The target is a bacterial MaoC-like domain-containing protein, possibly one domain of it: MNGQDAFRALPVGRCVTVRKTVGESDVYLFAGITGDLSPNHVDEEYMKTTTYGRRIAHGALLVGLMSHASTKVITDLPGTIVSYGYDRVRFPAACFIGDTVTVTYEITGRDEAAMKTFARVTCTTQRGDVVAAATHILKVVE

The starting design is a 77-residue minibinder: GPPPTEEEAREAQAYADMGRGAVKRLNEEELGAALRRLMVLLRKNKDNPEAYDKLGEIDDILIVEHAKKEAEREAAQ

Structure prediction before any mutation:
Amino acid sequence: MNGQDAFRALPVGRCVTVRKTVGESDVYLFAGITGDLSPNHVDEEYMKTTTYGRRIAHGALLVGLMSHASTKVITDLPGTIVSYGYDRVRFPAACFIGDTVTVTYEITGRDEAAMKTFARVTCTTQRGDVVAAATHILKVVE
Amino acid sequence: GPPPTEEEAREAQAYADMGRGAVKRLNEEELGAALRRLMVLLRKNKDNPEAYDKLGEIDDILIVEHAKKEAEREAAQ
């Protein structure tokens, strides 16, 4: 059945990466879509007075990049596979406008009874900073 | 899922007790192995808030150190 075939294609160790430079346009579009217009993301003069020194990307935007990686890990698989959720989302360092983010998505566990996979997901920048980390959960529905 | 075994609980405590000095002595391969193991231990302890929080703290330290070692290796290539 399609769901069983899809689940078998998601073994522990399956790993994908996606890469994106976070531009000013990305941050401003995300702010516009969500309404999150915090000065942290949109006010460069304000940020000059903070320890960050420059505008930073929304943490939630980085979770969106994690979602892209999860789509890549299931590309061309049969059945219906959905994002079930994220556990322990945190943002240890700031992502600045202009940083290139690499998302690494690795399946680290499976629950066969629930048809779920668990992945370690990290976002790192060209500077070697970890700007986001979480566990992502996929559910194979059918 | 099932609660951690006594051995898994001791393993979790050993990770939770790691100092930053011990973490810095680990090479990239050892850091990767630790991070893979912590994913299992975190999942098994998610209903024990104290253990979960302590494991999360060391997991965060290990992730940062692993990223540093990876960047150093790539810069040397």

The site spans target strands and loops, where Arg88, Arg90 and Arg120 lie among threonines, the acidic Asp87 and the hydrophobic Phe118 and Val130. The binder meets it with helices 3 and 4. All structures and outcomes here are model predictions, and experiments might show something different. Each trial changes the current lead, the best binder so far.

What happens on changing methionine 39 to aspartate, where helix 3 rests against target Thr108, Arg120 and Thr135? The change is expected to help, and this design becomes the current lead. Asp39 gives up the Thr135 contact but forms a hydrogen bond with Thr108 and a salt bridge with Arg120. A short, acidic side chain probably suits these polar partners better than methionine does.

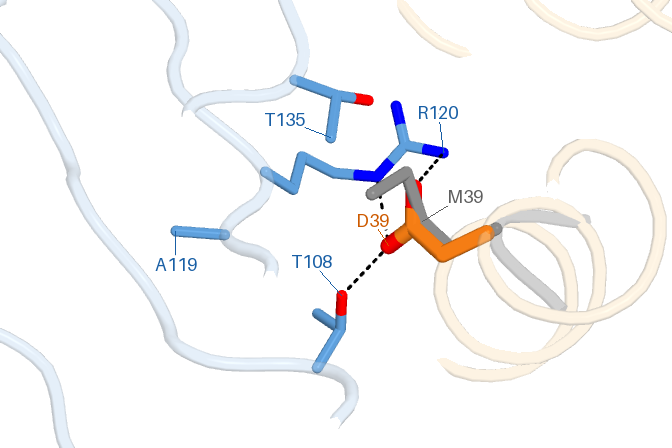
Methionine 39 (old side chain, gray) to aspartate (new, orange), with target Thr108, Arg120 and Thr135 (blue). Only one of the repeated predictions is pictured each time, with dashes for its possible hydrogen bonds; the discussion ignores those that don't recur across predictions.

How does the binder fare on returning aspartate 39 to methionine, beside target Thr108 and Arg120, and changing alanine 71 to leucine, where helix 4 grazes target Gly128? The pair is expected to hurt and is dropped. Leu71 only brushes target Arg127 and Gly128, while binder Val64 gains contact with target Val130. Met39 packs again but lacks the hydrogen bond and salt bridge, the likely cost.

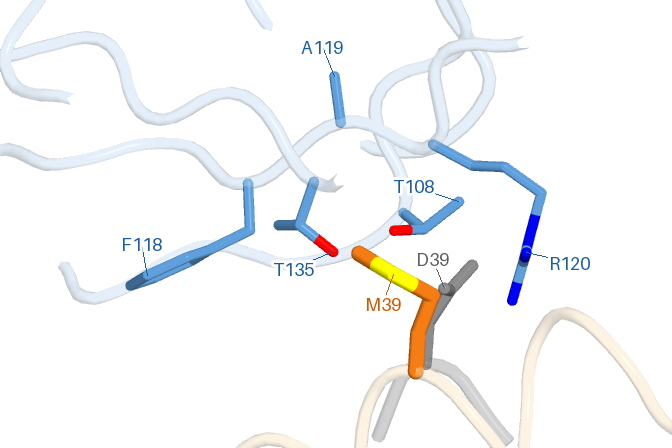
Aspartate 39 to methionine, with target Thr108, Ala119, Arg120 and Thr135.

Binder Arg43, in helix 3, lies against target Phe118. What does changing arginine 43 to methionine do? It is expected to hurt, so arginine stays. Methionine lies against the same ring, and the contacts do not explain the difference.

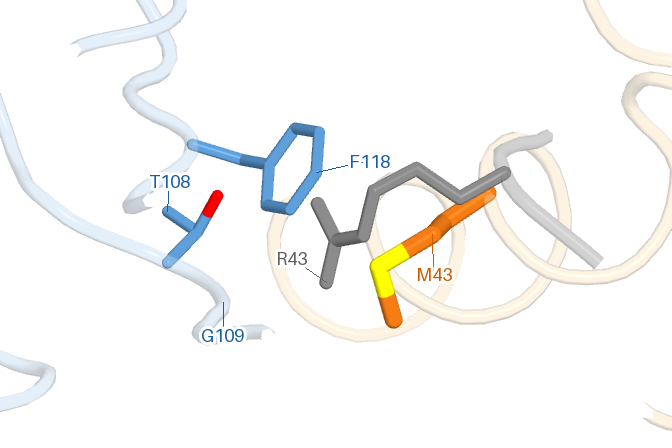
Arginine 43 to methionine, with target Thr108, Gly109 and Phe118.

Binder Asp39 pairs with target Arg120, and the binder's loop residue Lys46 with target Asp87. What follows from aspartate 39 to tryptophan plus lysine 46 to asparagine? This trial is expected to hurt badly. Trp39 meets target Phe118 and hydrogen bonds to Asp87 and Thr135, but both original salt bridges go. Binder Leu35 and Asp59 also lose their polar links to Arg120, suggesting that the bulky ring may shift the interface.

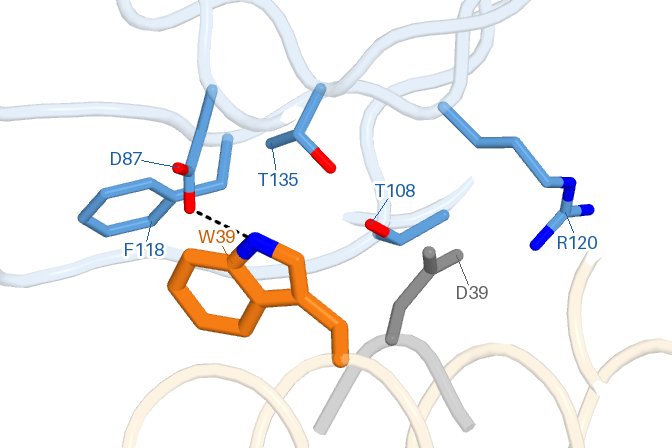
Aspartate 39 to tryptophan, with target Asp87, Phe118, Arg120 and Thr135.

What about arginine 43 to histidine, tyrosine 52 to glutamate and alanine 67 to histidine? Arg43 contacts target Phe118, Tyr52 leans on target Arg88, and Ala67 skims target Thr124, Gly128 and Val130. Together the changes are expected to hurt severely. The binder can no longer be placed reliably. Lost aromatic packing at 52 or crowding at 67 could be responsible, but neither is tested alone.

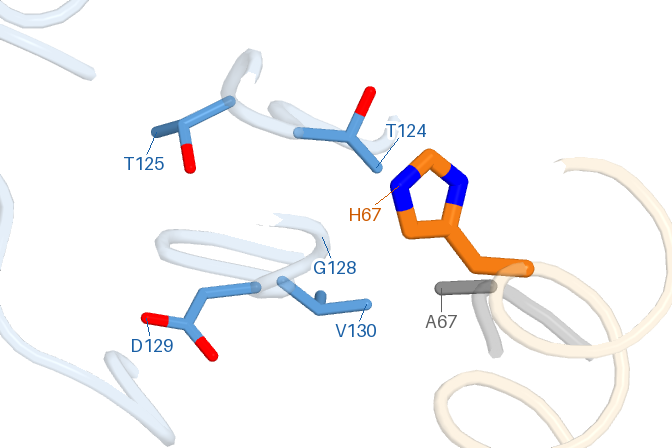
Alanine 67 to histidine, with target Thr124, Gly128 and Val130.

What is the effect of lysine 46 to valine, at the loop position that pairs with target Asp87? It is expected to hurt. Val46 makes no lasting target contact, and since nothing else is changed, the missing salt bridge is the probable cause.

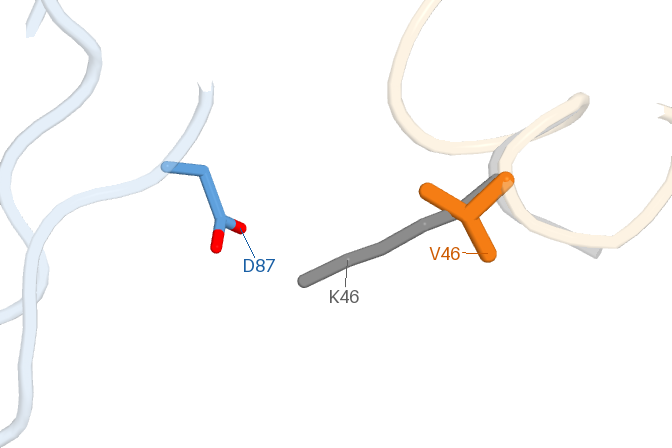
Lysine 46 to valine, with target Asp87.

Binder Glu7, in helix 1, has no regular target partner, and Ala71 just reaches target Gly128. How do glutamate 7 to glutamine and alanine 71 to histidine fare? They are expected to help, and both enter the current lead. Gln7 stays off the interface, while His71 settles against target Arg127 and Gly128. The ring's reach to this loop plausibly supplies the gain, though the two changes are not separated.

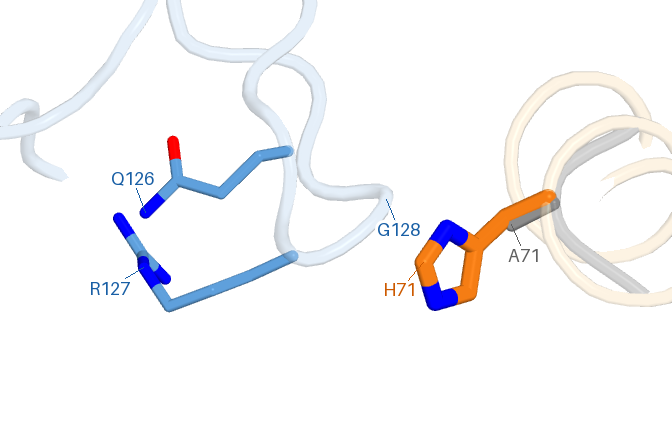
Alanine 71 to histidine, with target Gln126, Arg127 and Gly128.

What comes of asparagine 27 to aspartate, in a loop off the interface, with histidine 71 to arginine, against target Arg127 and Gly128? The combination is expected to hurt. Arg71 keeps both contacts and Asp27 makes none, but binder Gly56 loses its backbone hydrogen bond to target Arg88. Positive charge beside Arg127 may be unfavorable, although either change could be responsible.

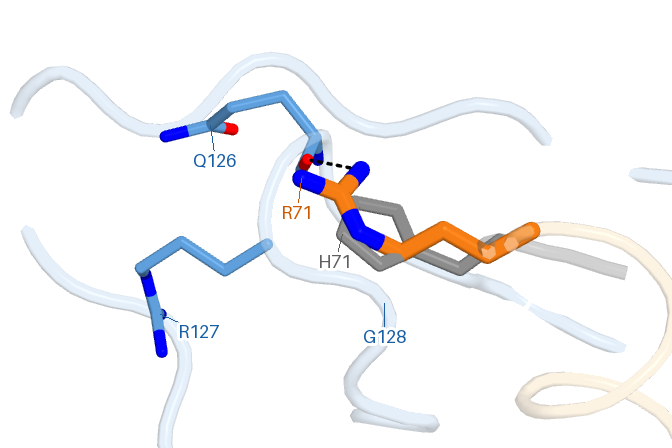
Histidine 71 to arginine, with target Gln126, Arg127 and Gly128.

Binder Val64, in helix 4, lightly touches target Val130. How does valine 64 to lysine compare? Lysine is expected to hurt. It grazes target Pro92 and Val130, nonpolar neighbors that presumably offer its charge nothing.

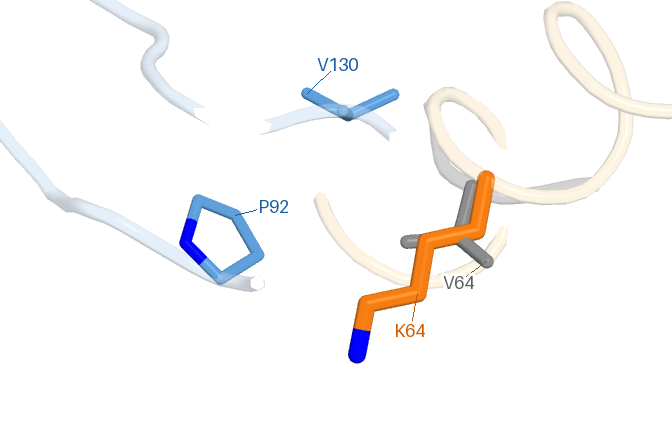
Valine 64 to lysine, with target Pro92 and Val130.

What if the sole change is aspartate 39 to tyrosine, where the acid touches target Thr108 and pairs with Arg120? This is expected to hurt greatly. Tyr39 spreads over target Thr108, Gly109, Phe118 and Thr135 but leaves Arg120. Broader packing apparently cannot replace the charge pair, and the ring may be too bulky here.

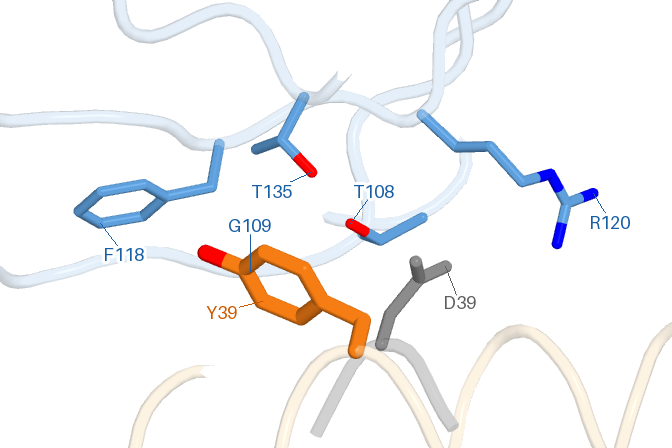
Aspartate 39 to tyrosine, with target Thr108, Phe118, Arg120 and Thr135.

With Gln7 and His71 now in the binder, what does arginine 43 to methionine do at the contact with target Phe118? This time it is expected to make little difference, and it is not adopted. Methionine again preserves the contact, so the earlier penalty seems to depend on context, for reasons the contacts do not reveal.

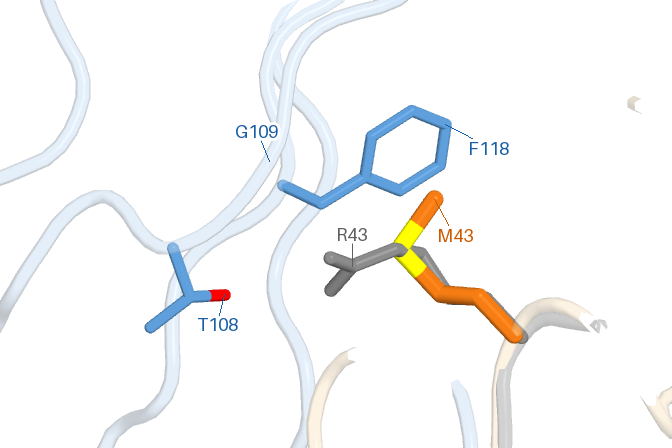
Arginine 43 to methionine, near target Thr108, Gly109 and Phe118.

Binder Arg36 grazes target Glu106, Asp39 pairs with target Arg120, and Ala67 skims the patch around target Val130. What results from arginine 36 to alanine, aspartate 39 to asparagine and alanine 67 to leucine? The set is expected to hurt badly, and no dependable binding arrangement emerges. Neutralizing position 39 is one suspect, and enlarging position 67 is another.

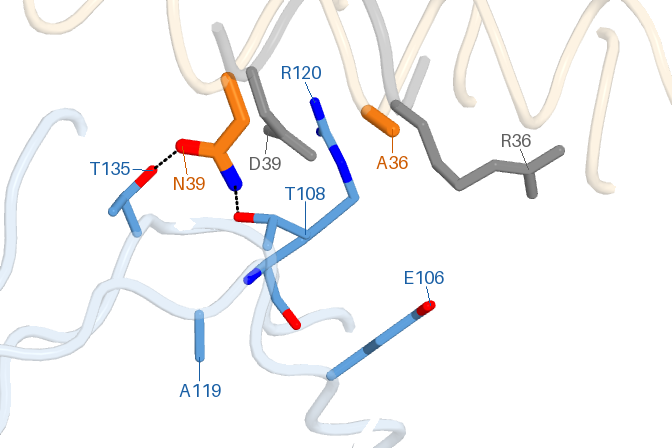
Aspartate 39 to asparagine and arginine 36 to alanine, with target Glu106, Thr108 and Arg120.

In helix 4, Ile58 has no steady target partner and Ile63 rests on target Val130. Does changing isoleucine 58 to alanine and isoleucine 63 to valine matter? The pair is expected to neither help nor hurt, so the current lead stands. Val63 touches the target only lightly, but binder Val64 now sits against Val130, perhaps compensating.

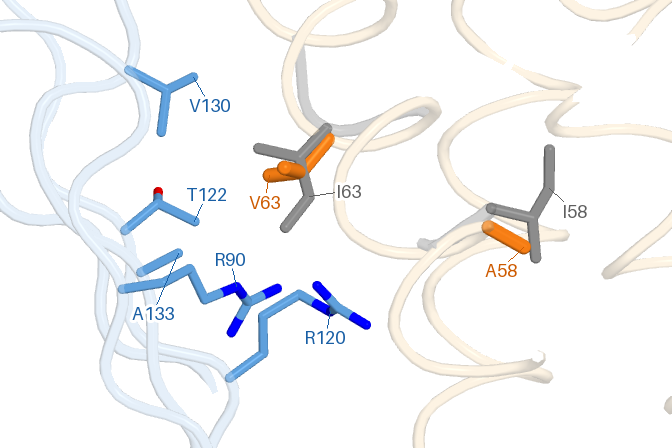
Isoleucine 63 to valine and isoleucine 58 to alanine, with target Arg90, Arg120, Thr122 and Val130.

How do aspartate 39 to glycine, lysine 46 to arginine and histidine 71 to alanine work together? The old residues engage target Arg120, Asp87 and the Arg127 loop, respectively. This trial is expected to hurt a great deal. Arg46 retains its salt bridge, but Gly39 scarcely reaches Arg120 and Ala71 loses the loop, making those two the likelier causes.

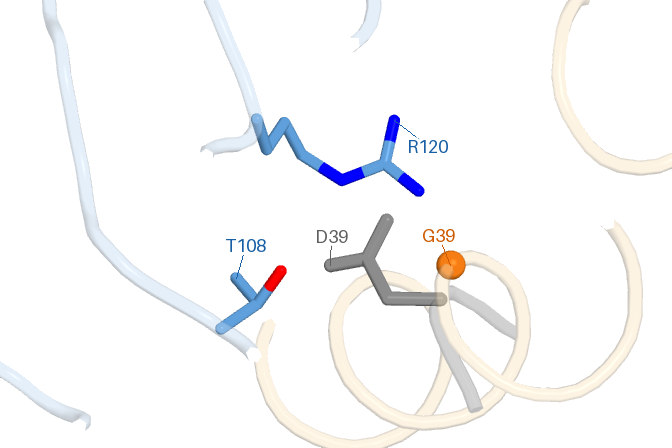
Aspartate 39 to glycine, with target Thr108 and Arg120.

Binder Leu35 meets target Arg120 through packing and a backbone hydrogen bond, and Asp39 pairs with the same arginine. What about leucine 35 to aspartate with aspartate 39 to asparagine? Moving the charge is expected to hurt. Asp35 takes up a salt bridge with Arg120, and Asn39 hydrogen bonds to target Thr108 and Thr135. However, the leucine's contacts vanish and binder Asp59 loses its bridge to Arg120, so the acid's position seems to matter.

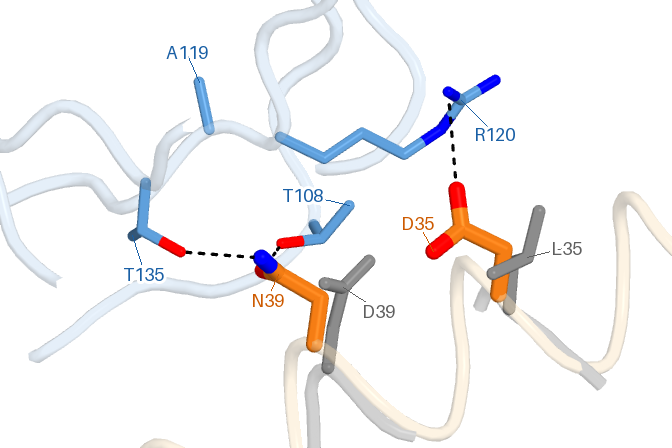
Aspartate 39 to asparagine and leucine 35 to aspartate, with target Thr108, Arg120 and Thr135.

What follows from lysine 46 to asparagine, aspartate 59 to tryptophan and isoleucine 63 to aspartate? Lys46 pairs with target Asp87, Asp59 bridges target Arg88, Arg90 and Arg120, and Ile63 contacts target Val130. The changes are expected to hurt severely, leaving the binder's placement uncertain. Removing salt bridges while putting charge at a hydrophobic contact probably disrupts too much at once.

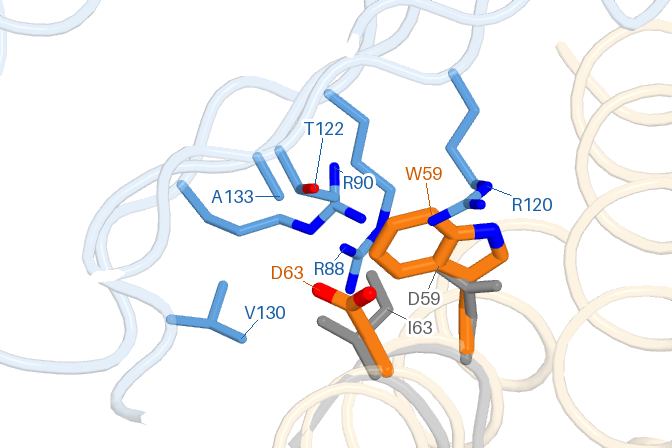
Aspartate 59 to tryptophan and isoleucine 63 to aspartate, with target Arg88, Arg90, Arg120 and Val130.

Neither Glu8 in helix 1 nor Glu50 in helix 4 holds a target contact. What do glutamate 8 to aspartate and glutamate 50 to lysine do? They are expected to leave binding much as it is and are not kept. Both new residues remain off the interface, which likely explains why even a charge reversal is tolerated.

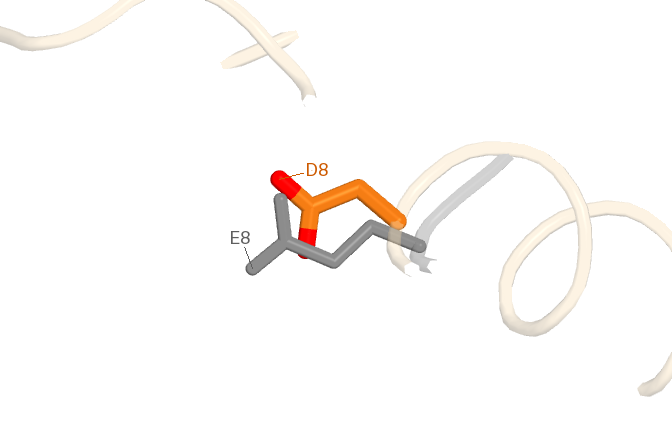
Glutamate 8 to aspartate, with no target residue near enough to draw.

Binder Lys46 pairs with target Asp87, Gly56 makes a backbone hydrogen bond to target Arg88, and Asp59 bridges the target's arginine cluster. How do lysine 46 to tyrosine, glycine 56 to tyrosine and aspartate 59 to glutamine fare? They are expected to hurt. Tyr56 contacts target Arg88 and Thr135, and binder Asp53 gains a bridge to Arg88. Yet Tyr46 has no partner, Gln59 only hydrogen bonds to target Arg90, and binder Leu35 leaves target Arg120. The new contacts apparently fail to repay those lost.

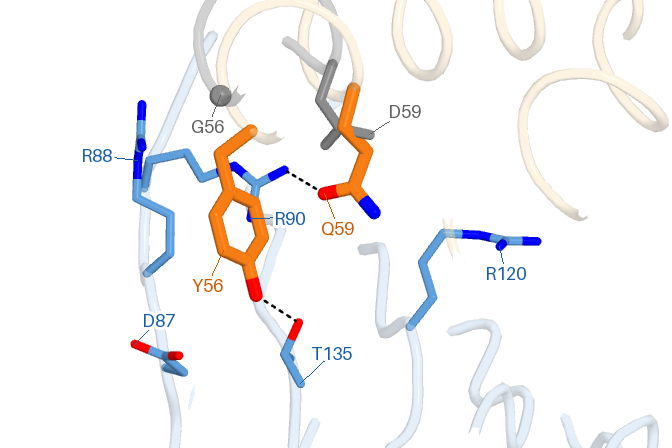
Aspartate 59 to glutamine and glycine 56 to tyrosine, with target Arg88, Arg90, Arg120 and Thr135.

What happens with arginine 20 to methionine in helix 2, plus isoleucine 63 to valine and glutamate 70 to lysine in helix 4? Of the old residues, only Ile63 steadily touches the target, at Val130. The trio is expected to help and joins the current lead. Val63 grazes target Arg120, Thr122 and Val130, binder Val64 closes onto Val130, and Met20 and Lys70 make no lasting target contact. Similar repacking earlier brought no gain, so the contacts leave this one unexplained.

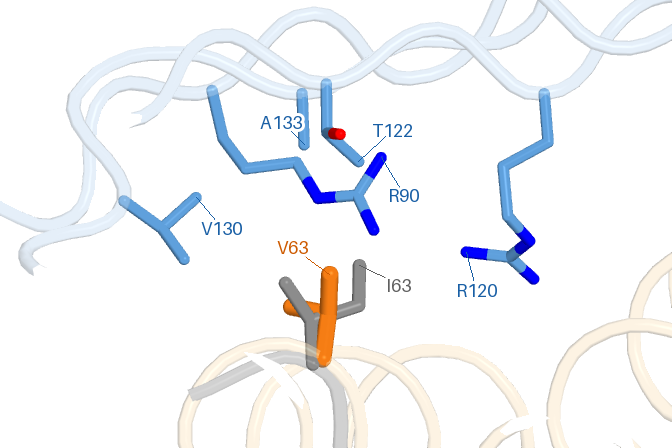
Isoleucine 63 to valine, with target Arg90, Arg120, Thr122 and Val130.

That design is the best overall, predicted to be far better than the start, and it carries Gln7, Met20, Asp39, Val63, Lys70 and His71: GPPPTEQEAREAQAYADMGMGAVKRLNEEELGAALRRLDVLLRKNKDNPEAYDKLGEIDDILVVEHAKKKHEREAAQ

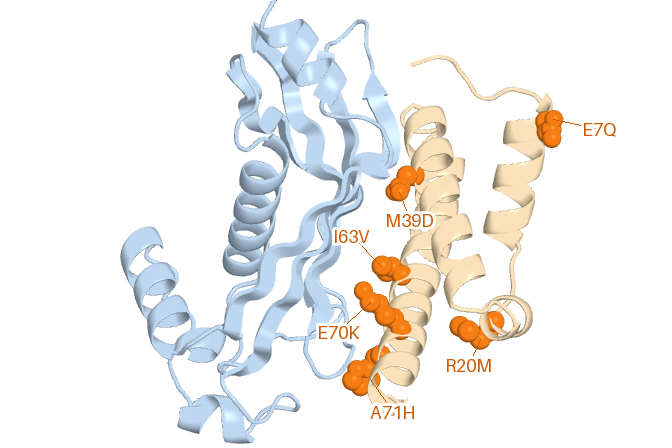
The final complex, with the target pale blue, the binder pale orange and side chains that differ from the start as orange spheres.

Against this target, the predictions favor well-placed acids facing the arginines. Binder Asp39, the best-supported choice, serves target Arg120 and Thr108. Binder Asp59 and Asp60 engage target Arg88 and Arg90, with Asp59 also reaching Arg120, although neither is tested alone. A positive side chain at binder position 46 is favored opposite target Asp87.

Around these charges, the favored design sets Leu35 against target Arg120, Arg43 against target Phe118, Tyr52 and the Gly56 backbone against target Arg88, and His71 against the target's Arg127 loop. A branched hydrophobic residue at 63 or 64 covers target Val130. The predictions argue against aromatic or uncharged residues at 39, loss of the charge at 46 and lysine at 64. More tentatively, because those changes come in combinations, they also disfavor removing the acid at 59 or enlarging the binder's Ala67.